Minibinder design against a Chromatiaceae FAD/FMN-containing dehydrogenase

Target sequence (possibly one domain of the full protein): MPSSFTLLPLMLPALAGTAELQVGDTAPALSLNDQHDTARTTLSVSRFLLFSADKDGSNLADAVLEGQTGETMEQAGIAYVADISAMPAMVTKMFAMPKLRKRPYPVLLGRAAEDTMNLPRQAGQVTVIELNGESVASIAFMSDVSALRARLGLTA

Starting binder, 68 residues: SFENFSPKMREAFAELMELYEQLREWGFVESEEEREAALRFLYEQAKRMGLSEEEAEEVYQEVLRRVQ

Predicted structure:
């Protein structure tokens, strides 16, 4: 039970805190609100969890998911999480949220740093977490839209 | 001109410049349409900071000069 009061989590995240996700770990079970303030979970994701943590990664994920809906993503076994916790609140409220609400698929939002802190990230890239049953089969960082669409099975 | 801004006008100018930089960093001023929307938003924010219409216009015009 490492989450006791000795965990001062923001001071000592590595002491008893969340370890970064590794291949072979249990599939991440995130519970986050989407852009419409609907509670969503990643529990039903069967193939890929996509994650962006900055502007360039988010733009890449947008391009990759062009043409998808919540239904087609669910059928493809894909969910998308975006960490927007570093975005200033006024920019989030007035500019980011209106654009996110126009996307026809759920974007699960990390609003606080701890919401996604265990997800690996590289600047300017999309983290691609491949799942095999309830386990993480692979973790990759990708920035090539065509290659990622092909990997996800979204191209003809 | 900026040298003639009151303390309140200088504070608003500094906050608007910071907001613009944040919008730019996060990719919300990449098209002309987005840029126009961002600038309209900044103008309205100047008015919400307690400036008169004339003061807000002066601060806004200085922001425009600096971000072009």
């Amino acid at each position: 039970m490492p989450s006791s009061f000795t965990l001062l989590p923001l001071m000592l995240p590595a002491l008893a805190g969340t370890a970064e996700l590794q291949v072979g770990d249990t599939a991440p079970a995130l519970s986050l609100n989407d852009q419409h303030d609907t509670a969503r979970t990643t529990l039903s994701v069967s193939r890929f969890l996509l994650f962006s943590a900055d502007k360039d990664g988010s733009n890449l994920a947008d391009a990759v998911l062009e043409g998808q809906t919540g239904e087609t993503m669910e059928q493809a076994g894909i969910a998308y999480v975006a960490d927007i916790s570093a975005m200033p609140a006024m920019v989030t409220k007035m500019f980011a949220m209106p654009k996110l609400r126009k996307r026809p698929y759920p974007v699960l939002l990390g609003r606080a740093a701890e919401d996604t802190m265990n997800l690996p990230r590289q600047a300017g890239q999309v983290t691609v977490i491949e799942l095999n049953g309830e386990s993480v089969a692979s973790i990759a960082f990708m920035s090539d839209v065509s290659a990622l669409r092909a990997r996800l099975g979204l191209t003809a | 001109s900026f040298e003639n801004f009151s303390p309140k006008m200088r504070e608003a100018f500094a906050e608007l410049m910071e907001l613009y930089e944040q919008l730019r960093e996060w990719g919300f001023v990449e098209s002309e349409e987005e840029r126009e929307a961002a600038l309209r938003f900044l103008y309205e924010q100047a008015k919400r900071m307690g400036l008169s219409e004339e003061e807000a216009e002066e601060v806004y015009q200085e922001v425009l000069r600096r971000v072009q």

The site centres on a hydrophobic stretch of the target: A86, M87 and P88 in a loop, then M90, V91, M94, F95 and A96 in helical structure. The target's K55 and K99 add positive charge nearby. The starting binder meets this surface with two helices and the loop between them. From its first helix, L19 touches target M90, Q22 touches P88, L23 rests on V91 and F95, and W26 covers A86 and M87. From its loop, F28 lies across target M87, V91, F95, A96 and K99, while E30 forms a salt bridge with K55. From its second helix, E34 pairs with target K99, A38 sits against F95, F41 spans M90, M94 and F95, and Q45 touches M90.

All structures and binding effects described here come from computation, and none is a laboratory measurement. Each step changes the incumbent, meaning the best design so far, and is compared with it.

Step 1. F41Y lowers predicted affinity. The new tyrosine in the binder's second helix keeps the phenylalanine's contacts with target M90 and F95 but trades M94 for V91. On the first helix, binder L19 loses target M90 and binder Q22 loses P88. The added hydroxyl may need room that this hydrophobic surface provides only if the binder shifts. The starting design remains the incumbent.

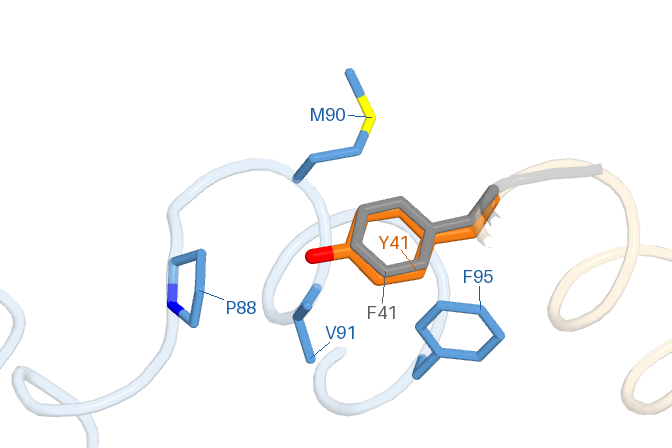
F41Y near target P88, M90, V91 and F95, with the old binder laid onto the new pose, the old side chain in gray, the new one in orange and target residues in blue. Throughout, dashed lines are the polar contacts of just the one model drawn; the discussion ignores those that don't recur across predictions.

Step 2. W26V is predicted to impair binding severely. Tryptophan at the end of the binder's first helix covers target A86 and M87. With valine, the complex has no reliable predicted arrangement, so new contacts cannot be described. A short, branched side chain probably cannot replace the broad ring against this target loop. W26 is retained.

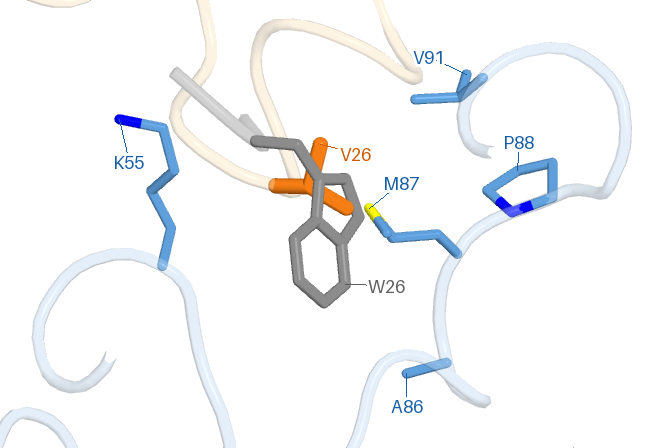
W26V with target K55, A86, M87, P88 and V91.

Step 3. E30Q + F41Q raises predicted affinity. In the binder's loop, position 30 gives up its salt bridge with target K55, and the glutamine only grazes N59. Q41 keeps target F95 but leaves M90 and M94, and binder L19 now reaches M94. Removing the ring at 41 may let the first helix settle closer, though the gain cannot be assigned to either change alone. The pair does show that the salt bridge and the ring can be given up together. Both changes enter the incumbent.

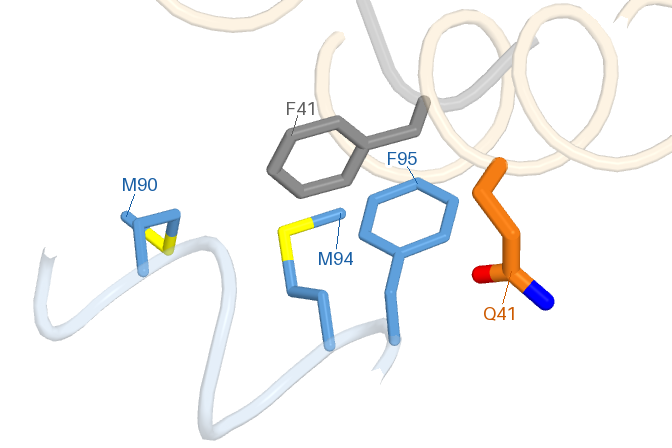
F41Q with target M90, M94 and F95.

Step 4. With A37Q + Q41E, predicted affinity is essentially unchanged. Position 37, in the binder's second helix, makes no lasting contact with the target as either alanine or glutamine. E41 touches target F95, as Q41 does, and adds M94. Glutamate and glutamine have nearly the same shape, so both may lay their methylene groups against the target and leave the polar end in water. Neither change is carried forward.

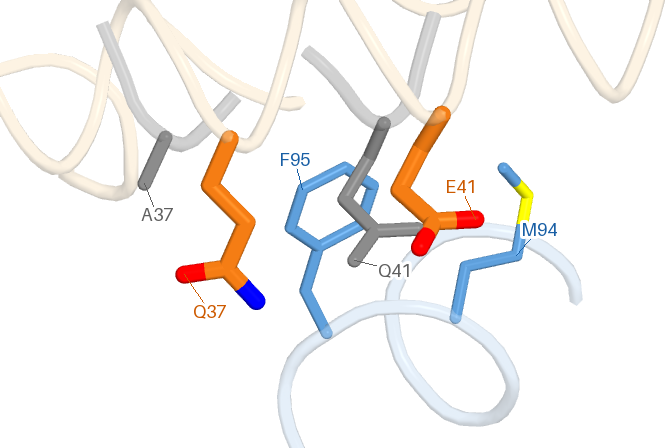
Q41E and A37Q with target M94 and F95.

Step 5. Predicted affinity falls with W26L. In the incumbent, the binder's tryptophan covers target A86, M87 and P88, whereas leucine leaves that loop and touches V91 instead. Together with the valine result, this suggests that hydrophobicity alone is insufficient here and that the loop calls for a large, flat side chain. The incumbent keeps W26.

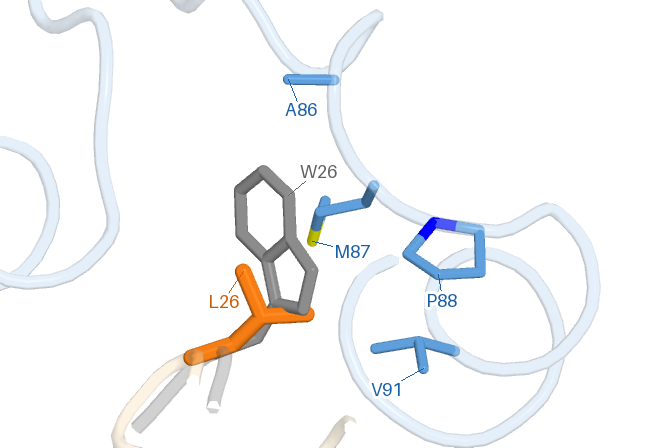
W26L with target A86, M87, P88 and V91.

Step 6. F28V is predicted to weaken binding. The binder's loop phenylalanine lies on target M87, V91, F95 and A96. Valine keeps these contacts except V91, which binder L23 also loses. A backbone hydrogen bond to target K99 appears, and binder Q30 settles against N59, but these gains apparently do not repay the thinner hydrophobic cover. The change is dropped.

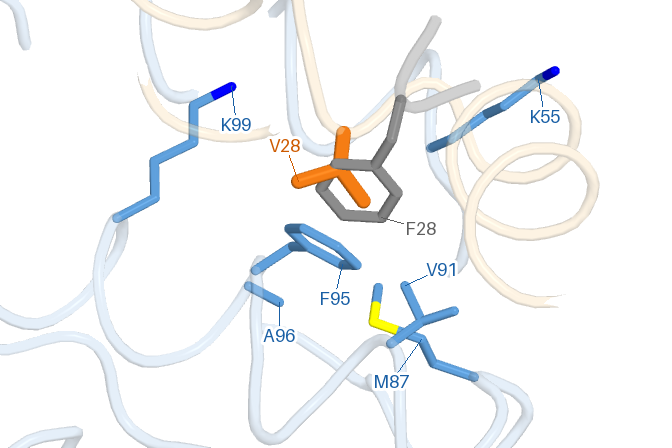
F28V with target K55, M87, V91, F95, A96 and K99.

Step 7. F28S gives much lower predicted affinity. The ring that covers target M87, V91, F95 and A96 becomes a small polar group, and the model no longer places the binder with confidence. Serine fares worse than valine, consistent with a need for nonpolar bulk in this part of the binder's loop. F28 stays.

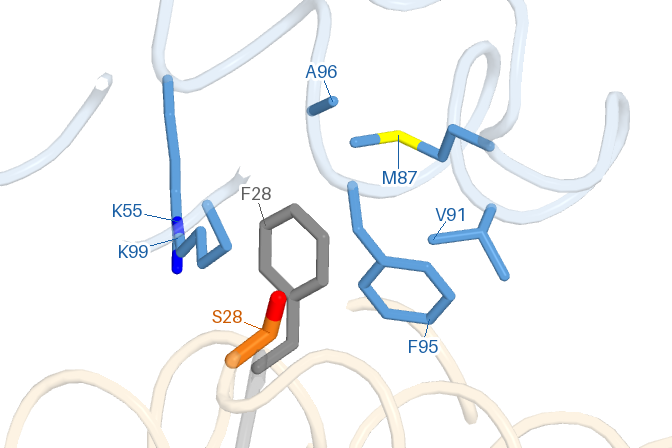
F28S with target K55, M87, V91, F95, A96 and K99.

Step 8. E34L is predicted to impair binding strongly. The glutamate in the binder's second helix forms a salt bridge with target K99, while leucine finds no stable partner on the target. The change removes a complementary charge and probably leaves a hydrophobic group exposed with nothing in return. E34 is kept.

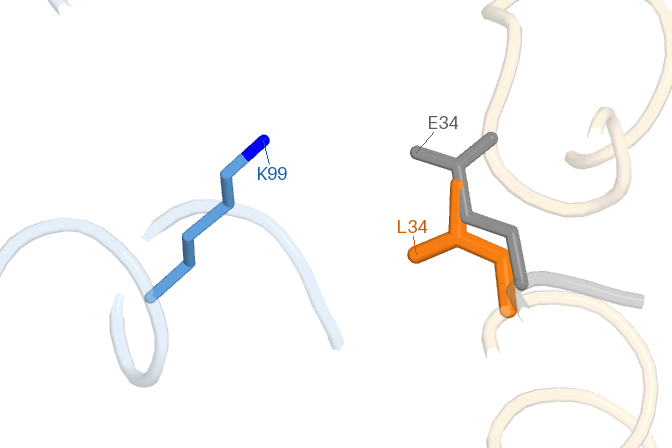
E34L with target K99.

Step 9. G27E + F28G lowers predicted affinity sharply. Binder G27 only brushes target K55, whereas E27 lies against A96 and forms a salt bridge with K99. Next door, G28 loses the ring's contacts with target M87, V91, F95 and A96 and merely skims K55. Binder L23 also loses V91. The changes are not tested separately, but the result fits the earlier losses on shrinking F28, and the new salt bridge does not rescue the pair. Both are discarded.

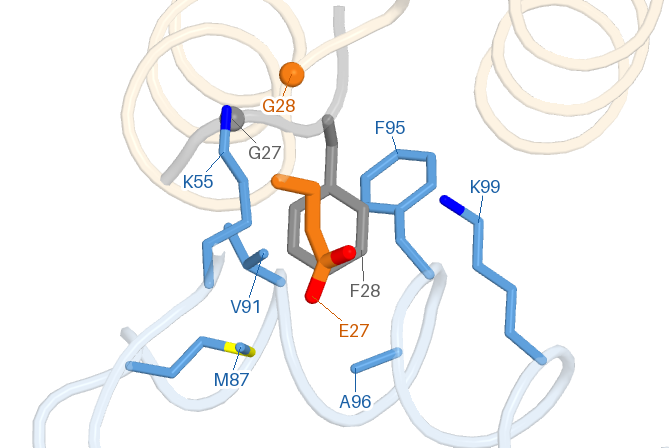
F28G and G27E with target K55, M87, V91, F95, A96 and K99.

Step 10. For A38I, predicted affinity is lower. Both alanine and isoleucine at this position in the binder's second helix touch target F95, so the contacts do not explain the difference. The space against the ring may suit only a small side chain, and β-branched isoleucine is also less favorable in a helix than alanine. The incumbent keeps A38.

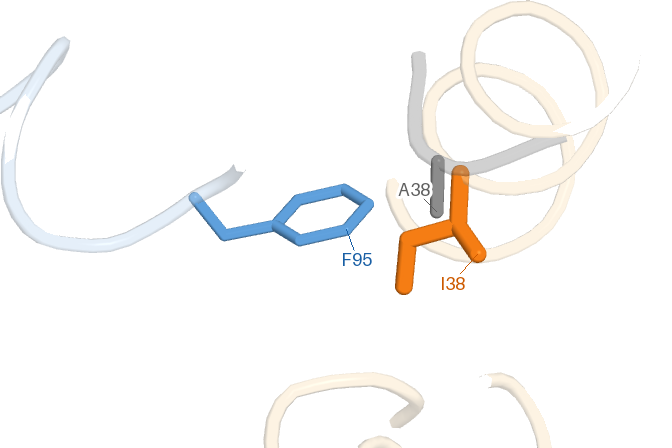
A38I with target F95.

Step 11. L19P + F28L brings a large drop in predicted affinity. Binder P19 keeps target M90 but loses M94. L28, like valine before it, holds target M87, F95 and A96, loses V91 and gains a backbone hydrogen bond to K99. Elsewhere, binder W26 loses target P88 and picks up D54, and binder L42 meets F95. Proline lacks the backbone NH that a helix needs and may distort the first helix, but its effect cannot be separated from that of the smaller residue at 28. Neither change is kept.

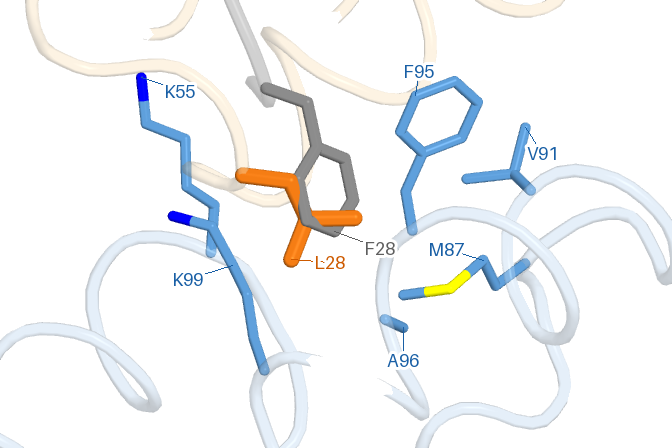
F28L with target K55, M87, V91, F95, A96 and K99.

Step 12. G27F + A38I is predicted to make binding much weaker. In place of glycine's slight contact with target K55, F27 forms a backbone hydrogen bond to K55 and spreads over V91, F95, A96 and K99. Binder F28 leaves target V91 and F95 and gains N59, binder L23 loses V91, and I38 still touches F95. Since A38I alone costs less, the phenylalanine seems to add to the penalty in this combination, perhaps because the extra bulk at both positions crowds target F95. The pair is set aside.

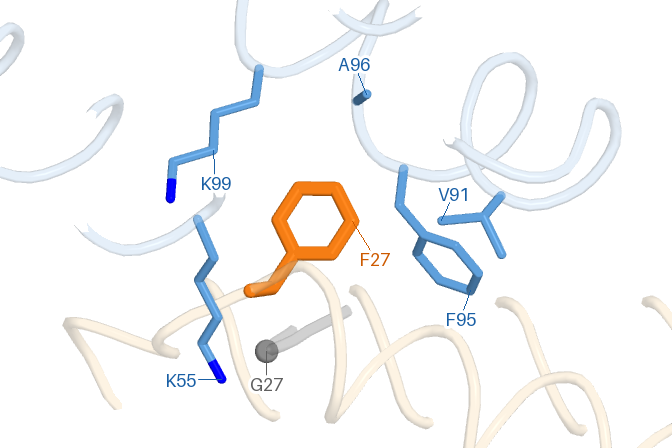
G27F with target K55, V91, F95, A96 and K99.

Step 13. Predicted affinity is far lower with L19N. Leucine in the binder's first helix touches target M90 and M94, and asparagine retains only M90. Methionine side chains offer an amide little to compensate for the water it sheds, and asparagine is a poor helix former, so both packing and helix stability may suffer. L19 remains.

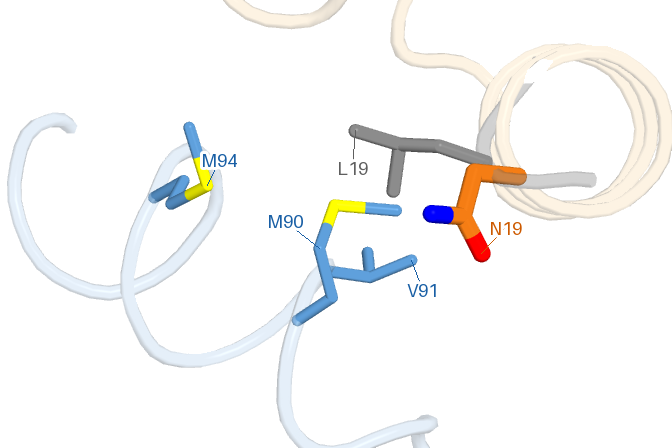
L19N with target M90, V91 and M94.

Step 14. G27L is predicted to improve binding. Where the binder's glycine only grazes target K55, leucine rests on V91, F95 and A96. Binder F28 gives up V91 and F95 and reaches target D56, and binder L23 loses V91. Binder L19 gains target F95, and binder R24 forms a backbone hydrogen bond to K55. Leucine appears to take over the hydrophobic patch and free F28 to cover neighboring surface. F27 causes a similar rearrangement in step 12, so the different outcome may reflect leucine's smaller, more flexible side chain, the alanine at 38, or both. G27L joins the incumbent.

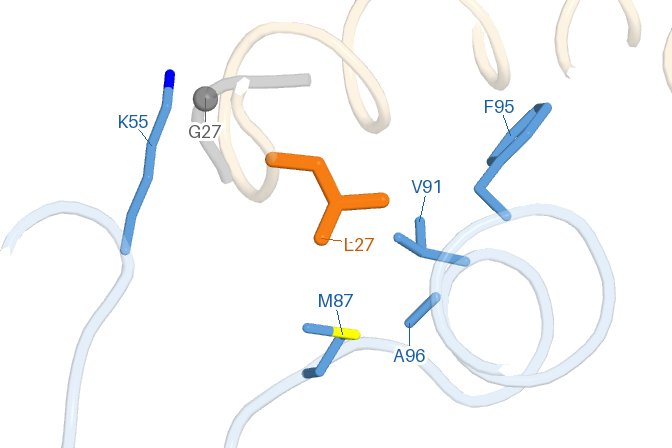
G27L with target K55, M87, V91, F95 and A96.

Step 15. Y43F reduces predicted affinity substantially. Neither residue at this position in the binder's second helix makes steady contact with the target, and the only interface difference is that binder Q22 loses target P88. That hardly explains so large an effect. The hydroxyl may help hold the binder's own fold, but this is conjecture. Y43 is retained.

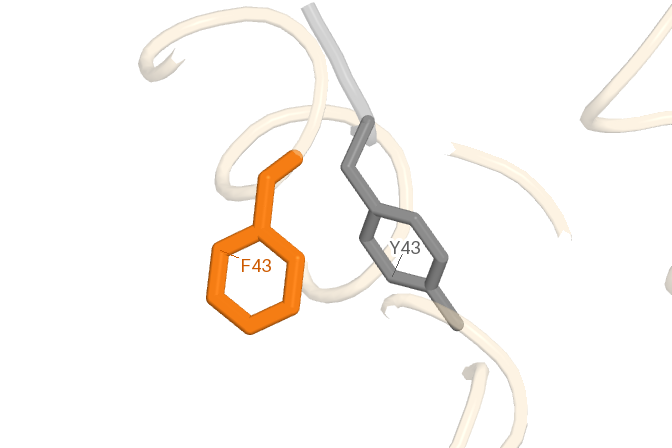
Y43F, with no target residue close enough to be drawn.

Step 16. Q45N is predicted to impair binding greatly. In the incumbent, this glutamine on the binder's second helix lies against target M94, and with asparagine no dependable binding arrangement emerges. The amide is the same but the side chain is one methylene shorter, which may cost both reach and helical stability. The incumbent keeps Q45.

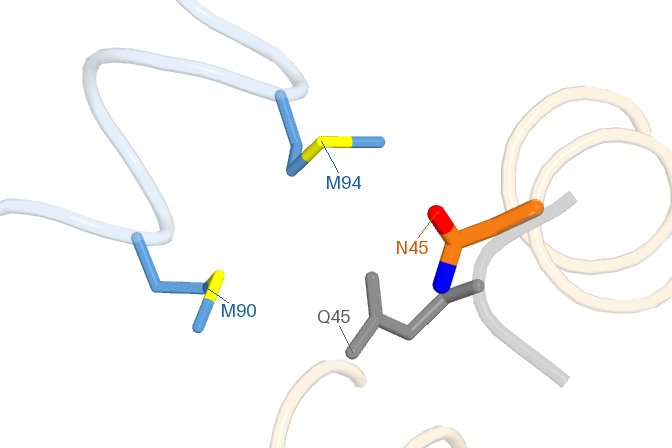
Q45N with target M90 and M94.

The best design overall is the one from step 14. It carries G27L + E30Q + F41Q, its predicted affinity is far higher than that of the starting binder, and its interface is modelled with confidence.

Final binder: SFENFSPKMREAFAELMELYEQLREWLFVQSEEEREAALRQLYEQAKRMGLSEEEAEEVYQEVLRRVQ

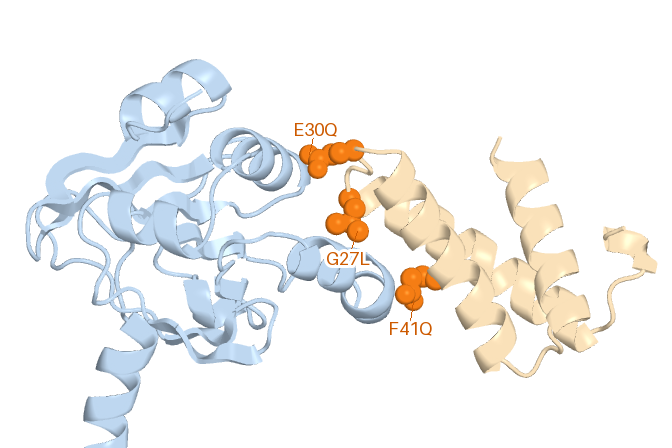
The whole final complex, with the target in pale blue, the binder in pale orange and the side chains that differ from the start as orange spheres.

The predictions favor a binder that closely surrounds target F95 and covers the hydrophobic surface beside it. In the final model, binder L19, L23, L27, A38, Q41 and L42 all touch that ring. Position 19 is best served by a helix-friendly hydrophobic residue that also reaches target M94, position 27 by leucine over V91, F95 and A96, and position 38 by a small side chain. Position 26 favors a large aromatic against target A86, M87 and P88. Phenylalanine is preferred at 28, although every replacement was tried before L27 arrived, and in the final model F28 lies on target K55, D56 and N59. Position 41 accepts glutamine, or glutamate in the pairing tested, and position 45 favors glutamine's reach toward target M94.

Around this core, the predictions favor an acidic residue at binder position 34, which in the final model lies against target K99 and forms a salt bridge with R103. Binder E33 pairs with target K102 and neutral Q30 hydrogen-bonds to N59, though neither contribution is tested alone. The predictions argue against shrinking W26 or F28, placing asparagine at 19 or 45, replacing E34 with leucine, enlarging A38, putting tyrosine at 41, and removing the hydroxyl of Y43, even though that residue lies outside the interface.